# Fitting a nanobody to a helical face of a MerR regulator

An exposed helical surface poses a chemical problem: its hydrophobic side chains need covering, while the charged groups among them need either a partner or access to water. The target here was a MerR family DNA-binding transcriptional regulator from Niallia taxi, possibly a single domain of it, and the binder was a nanobody. All structures and outcomes below are a model's predictions, plausible but unverified by experiment.

Target sequence: MGLTISEVAEKTGISPHTLRSYEKEGLVPTVNRDHNGIRIYEDYYLEWLSFRVCLRSRNMPLSEMKKYVELTQ

Starting nanobody: QVQLVESGGGLVQAGGTLKLSCAASGSIFGIASMAWYRQAPGKQRELVASIILIGIISYADSVKGRFTISKDNAENTLYLRMNSLKPEDTAVYYCKARQIRRGGRYDYWGQGTQVTVSS

In silico complex, binder last:
């Protein structure tokens, strides 16, 4: 069962604006959507978010983060 | 490689409390989630509780309100505090970690710790 963007924001403290921007970075998988087009955050995606946050906390530049993620695909 | 070592299992009477520990060591960078699973004799291994490290915690319905998962980041140790234990909680409890790193996503399992709840 997935979480909405508001539920993720409440649980993590990451704003909805920031969550949407993470999707555009190309560092995490595209978030799934329900029949109404509403974002549904599942564990697979949330684990990638945890990883992305971890890379940023180590001061890794965005370009290096993208390179690292491409090698995991 | 990530190594996971569980401890804290044992024999306890129904209604009792146990606290399981899972110490993580090795190349722990990139761990994105950790979880407790259990396997009773003759049954499939089932998820008990999980934590996605950005702050999302989930529990199996059968343990909600009785079990609490937590993680100590300084000690790299995952905990499961089990209150109001029932005989049906008897199982081997396993720690799992999922790591995201170059080359893919990798799951690591501990060896398990036995929990036996007597009536």
């Amino acid at each position: 069962m997935g979480l909405t963007i508001s539920e993720v924001a409440e649980k993590t403290g990451i704003s909805p604006h920031t969550l949407r921007s993470y999707e555009k970075e190309g560092l995490v998988p595209t978030v799934n959507r329900d029949h109404n087009g509403i974002r549904i955050y599942e564990d697979y995606y949330l684990e990638w978010l945890s990883f992305r946050v971890c890379l940023r906390s180590r001061n890794m530049p965005l370009s290096e983060m993208k390179k690292y993620v491409e090698l995991t695909q | 490689q990530v190594q996971l070592v569980e401890s804290g299992g044992g024999l306890v009477q129904a209604g009792g409390t146990l606290k399981l520990s899972c110490a993580a060591s090795g190349s722990i960078f990139g761990i994105a989630s950790m979880a407790w699973y259990r396997q009773a004799p003759g049954k499939q291994r089932e998820l008990v509780a999980s934590i996605i490290l950005i702050g999302i915690i989930s529990y199996a319905d059968s343990v909600k309100g009785r079990f609490t998962i937590s993680k100590d980041n300084a000690e790299n140790t995952l905990y499961l505090r089990m209150n109001s234990l029932k005989p049906e909680d008897t199982a081997v409890y396993y720690c799992k970690a999922r790591q995201i790193r170059r080359g893919g996503r990798y799951d690591y399992w501990g060896q398990g710790t036995q929990v036996t709840v007597s009536s």

Numbering runs sequentially along each chain, without an antibody scheme. Every mutation was in the binder, and each mutant was made from, and compared with, the best design so far.

## The loops around target E47

The R105S variant was predicted to bind the target about equally well, and was not kept. In CDR3, the binder's R105 had rested on target Y44, whereas serine found no steady partner. That contact seemed to contribute little.

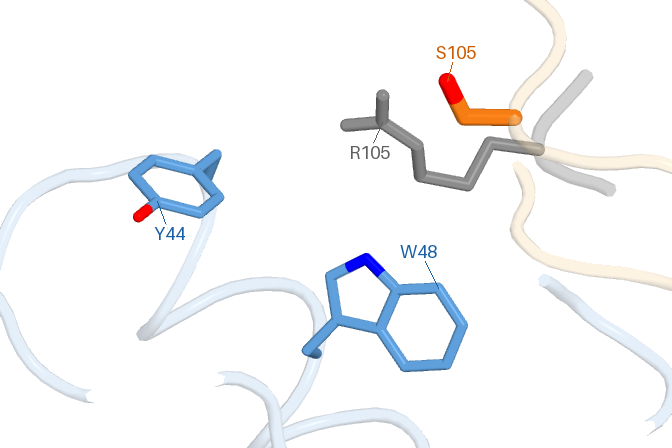
R105S near target Y44 and W48, with the old side chain gray, the new one orange and target residues blue. Each close-up shows one of several predicted models, with close polar atoms joined by dashes; only those that persist from model to model count as bonds in the text.

Carrying F29Q+S33Y+R105S, the binder was predicted to attach less firmly. In CDR1, F29 had covered target C54, L55 and R58, and S33 had hydrogen-bonded to target E47. The mutant could not be placed reliably. Since R105S alone was neutral, suspicion fell on the CDR1 pair, though neither mutation was isolated.

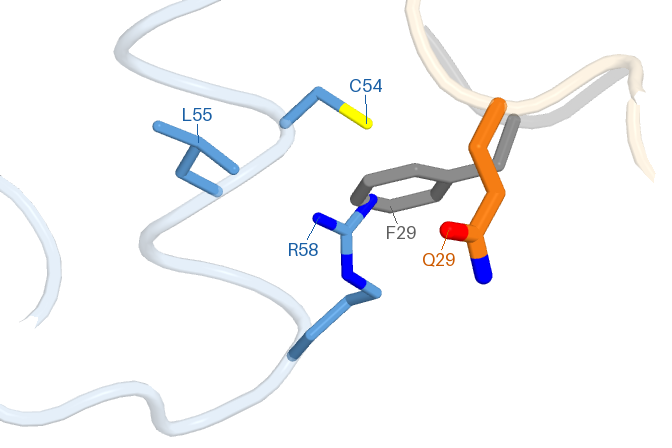
F29Q beside target C54, L55 and R58.

Introduced into CDR2, I52T was a large setback for predicted binding. The binder's isoleucine had lain against target D43, L46 and E47, and with threonine no dependable pose emerged. A shorter, polar side chain presumably covered the leucine and the acids' carbon stems poorly.

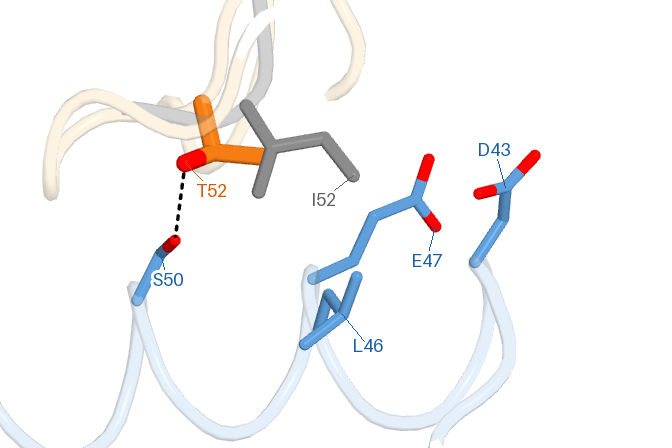
I52T with target D43, L46, E47 and S50.

With A32Y, computed binding went down. The binder's A32, in CDR1, had sat against target E47, and tyrosine left the pose uncertain. The ring was perhaps too large for the space.

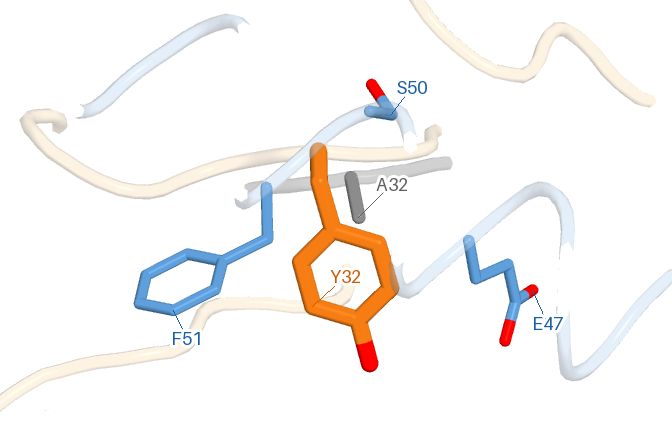
A32Y beside target E47, S50 and F51.

The L53F+G55R+R98K variant was expected to bind about as well, and was set aside. Binder positions 53 and 55 in CDR2 only grazed the target before and after, while lysine at 98 in CDR3 preserved arginine's salt bridge to target E47. Either positive side chain appeared able to pair with that acid.

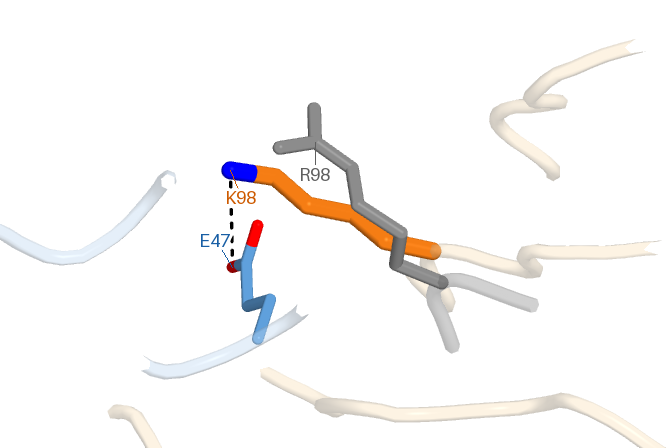
R98K beside target E47.

## CDR3 and the target's C-terminal end

Carrying R105W, the binder was expected to attach more firmly, and this became the best design so far. Where arginine had met target Y44, tryptophan lay against target E47 and W48. The binder's G103 also gained a backbone-to-backbone hydrogen bond with target L71. A broad ring plausibly buried surface that neither arginine nor serine could.

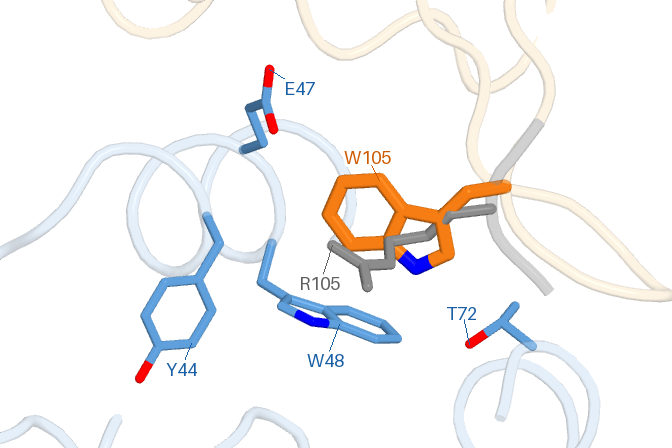
R105W among target Y44, E47, W48 and T72.

Introduced into this design, G103Y was a setback for modelled binding. Glycine's backbone bond to target L71 disappeared, and tyrosine merely brushed L71 and T72. The binder's I100 and W105 also lost touch with target T72 and W48, respectively. In this setting the ring apparently disturbed the loop without finding a seat.

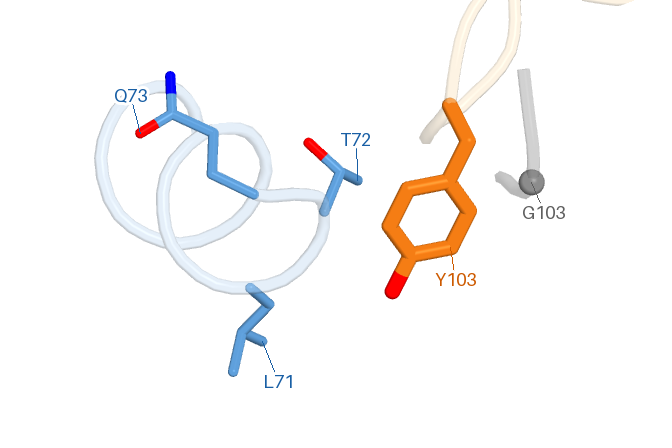
G103Y near target L71, T72 and Q73, with the old binder laid onto the new pose.

With G30A+L53V+R102S, predicted binding fell. Alanine at binder position 30 made fuller contact with target F51 than glycine had, while positions 53 and 102 remained marginal. These contacts did not explain the decline or single out a mutation.

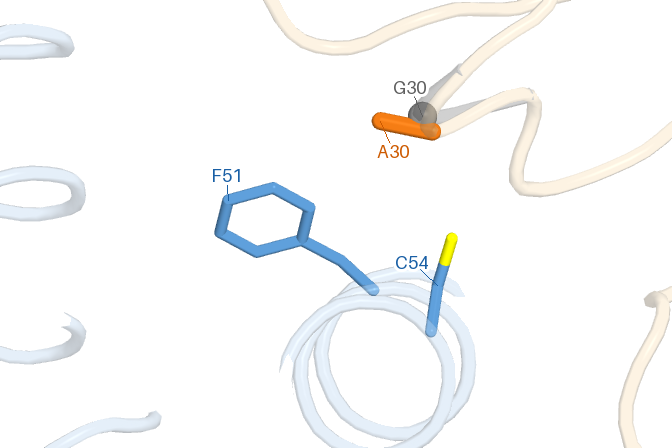
G30A beside target F51 and C54.

The R102N variant was predicted to bind worse. Like arginine, asparagine only skimmed the target around L71 and T72, but the binder's G103 lost its backbone bond and I100 left target T72. Arginine may have helped indirectly by supporting the loop's shape, which would also fit the mutant containing R102S.

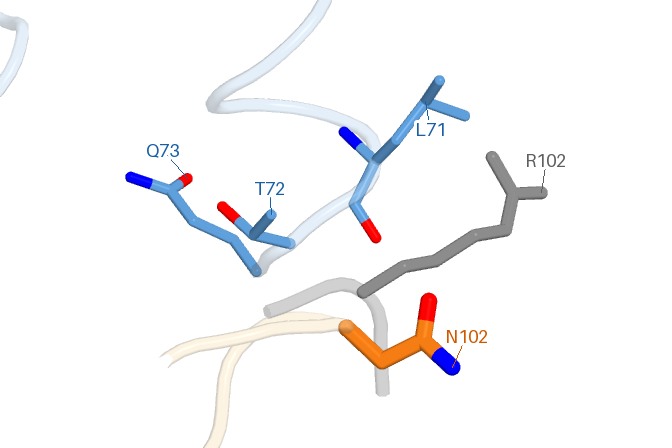
R102N near target L71, T72 and Q73, with the old binder laid onto the new pose.

## The central helix and its flanks

Carrying I52M, the binder was predicted to hold less firmly. Methionine kept target D43 and L46 but lost E47, and new contacts by the binder's L53 and I54 did not compensate. Together with I52T, this suggested that the position needed isoleucine's shape as well as its hydrophobicity.

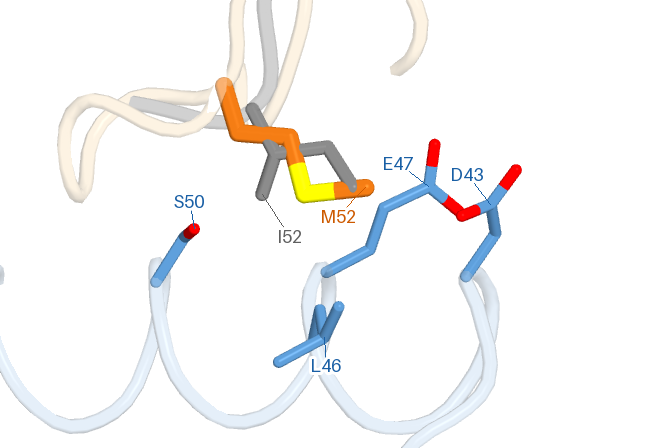
I52M with target D43, L46, E47 and S50.

In CDR3, R101A was an improvement for computed binding and joined R105W in the best design so far. Arginine had scarcely reached target T72, and alanine was similarly peripheral. The binder's I54 gained target V53, but it had done so in the R102N and I52M mutants too, so the contacts left the benefit unexplained.

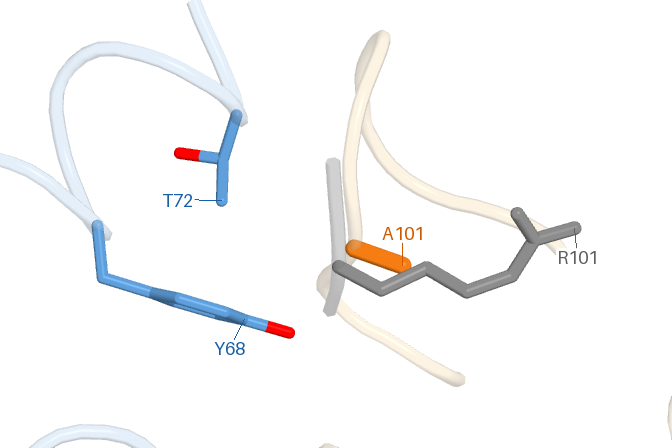
R101A near target Y68 and T72.

With I54L in CDR2, expected binding went down. Leucine kept isoleucine's contacts with target T12, L49, S50 and V53, including the backbone hydrogen bond to S50. The contacts offered no clear cause, although moving the side chain's branch outward may have spoiled the fit.

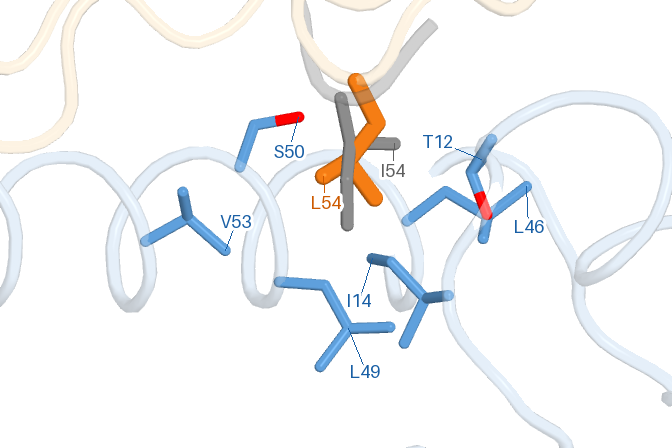
I54L among target T12, I14, L46, L49, S50 and V53.

The G103Y variant, now built on R105W+R101A, was predicted to bind far worse. Tyrosine leaned on target L71, but the backbone bonds from binder G103 to L71 and from binder G104 to target T72 both vanished. One ring contact seemed poor compensation for that pairing.

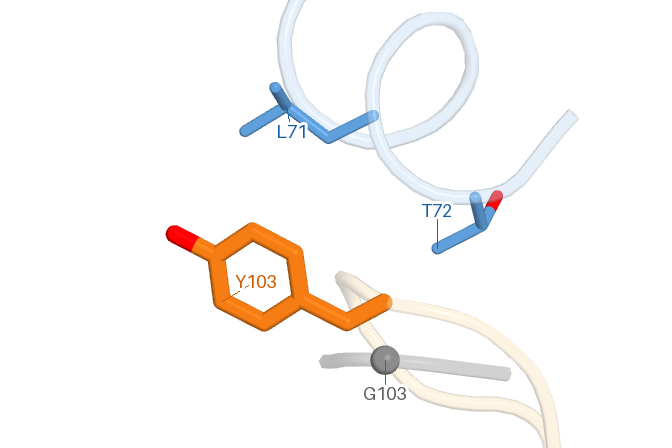
G103Y beside target L71 and T72.

Carrying G104R, the binder was predicted to attach much less firmly. Arginine hardly met target T72, the same backbone bonds were lost, and binder W105 left target Y44. Glycine can adopt backbone angles that other residues resist, and this arrangement of CDR3 may have depended on them.

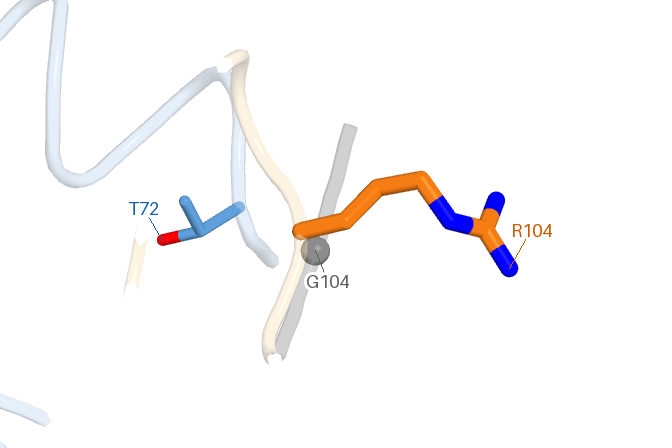
G104R beside target T72.

Introduced into CDR1, A32V improved modelled binding and was added to the best design so far. Valine retained alanine's contact with target E47 and extended to S50 and F51. It apparently filled a small hollow that tyrosine had overfilled.

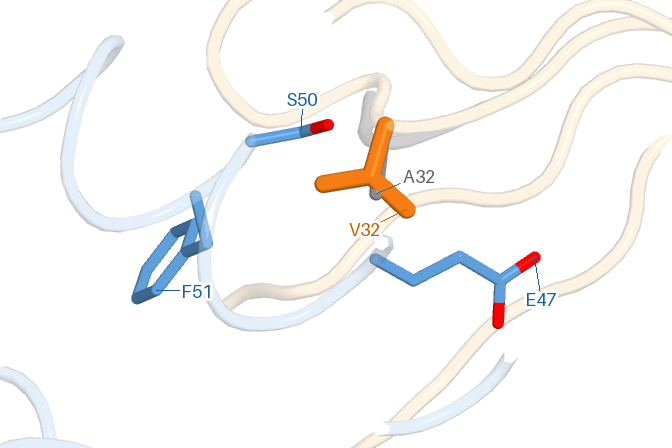
A32V beside target E47, S50 and F51.

With I54V+G103Y+G104R, predicted binding went up, and all three mutations were kept. Binder V54 gave up target L46 and V53 but retained T12, L49 and the backbone bond to S50. The former glycines lost their backbone pairing, and R104 remained peripheral. This time, however, Y103 lay along target E64, K67, Y68 and L71, hydrogen-bonding to E64 and, through backbone, to T72. The binder's I100 and R102 also engaged target Y68.

Two mutations that had each hurt alone thus appeared to allow a different CDR3 arrangement. Because I54V came with them and A32V was now present, no single mutation could take the credit.

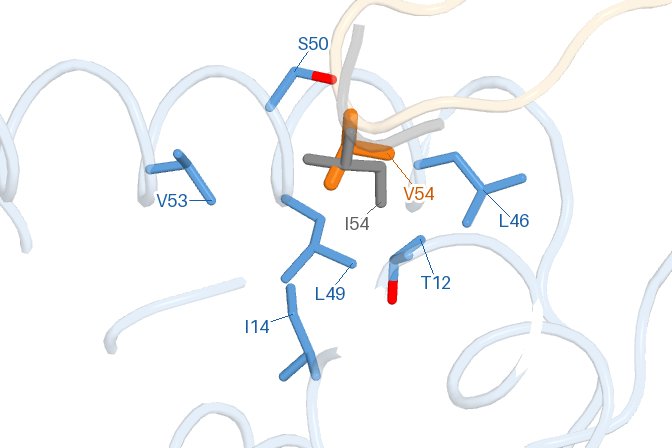
I54V among target T12, I14, L46, L49, S50 and V53.

## The interface as a whole

The best design overall carried A32V+I54V+R101A+G103Y+G104R+R105W. It was predicted to bind far better than the starting nanobody, with a confidently modelled interface.

Final nanobody: QVQLVESGGGLVQAGGTLKLSCAASGSIFGIVSMAWYRQAPGKQRELVASIILVGIISYADSVKGRFTISKDNAENTLYLRMNSLKPEDTAVYYCKARQIARYRWYDYWGQGTQVTVSS

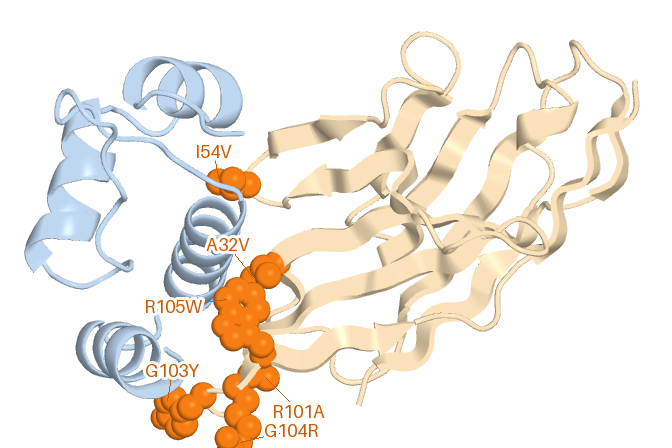
The final complex, with the target pale blue, the binder pale orange and side chains that differ from the start as orange spheres.

The predictions favored giving target E47 polar partners, serine at binder position 33 and a positive residue at 98, and surrounding them with well-fitted hydrophobic groups. These were valine at 32, isoleucine at 52 and tryptophan at 105, the last spanning target Y44, E47 and W48. Isoleucine or valine at 54 suited the patch around target L49 and S50. The binder's F29, I56 and I100, never mutated alone, supplied further hydrophobic cover.

Along the target's C-terminal helix, the predictions favored arginine at binder position 102 and alanine at 101. Positions 103 and 104 worked either as paired glycines or, in the final context, as tyrosine and arginine together. The changes to avoid were a large ring at 32, threonine or methionine at 52, leucine at 54, a short polar residue at 102, and either of those glycine replacements on its own.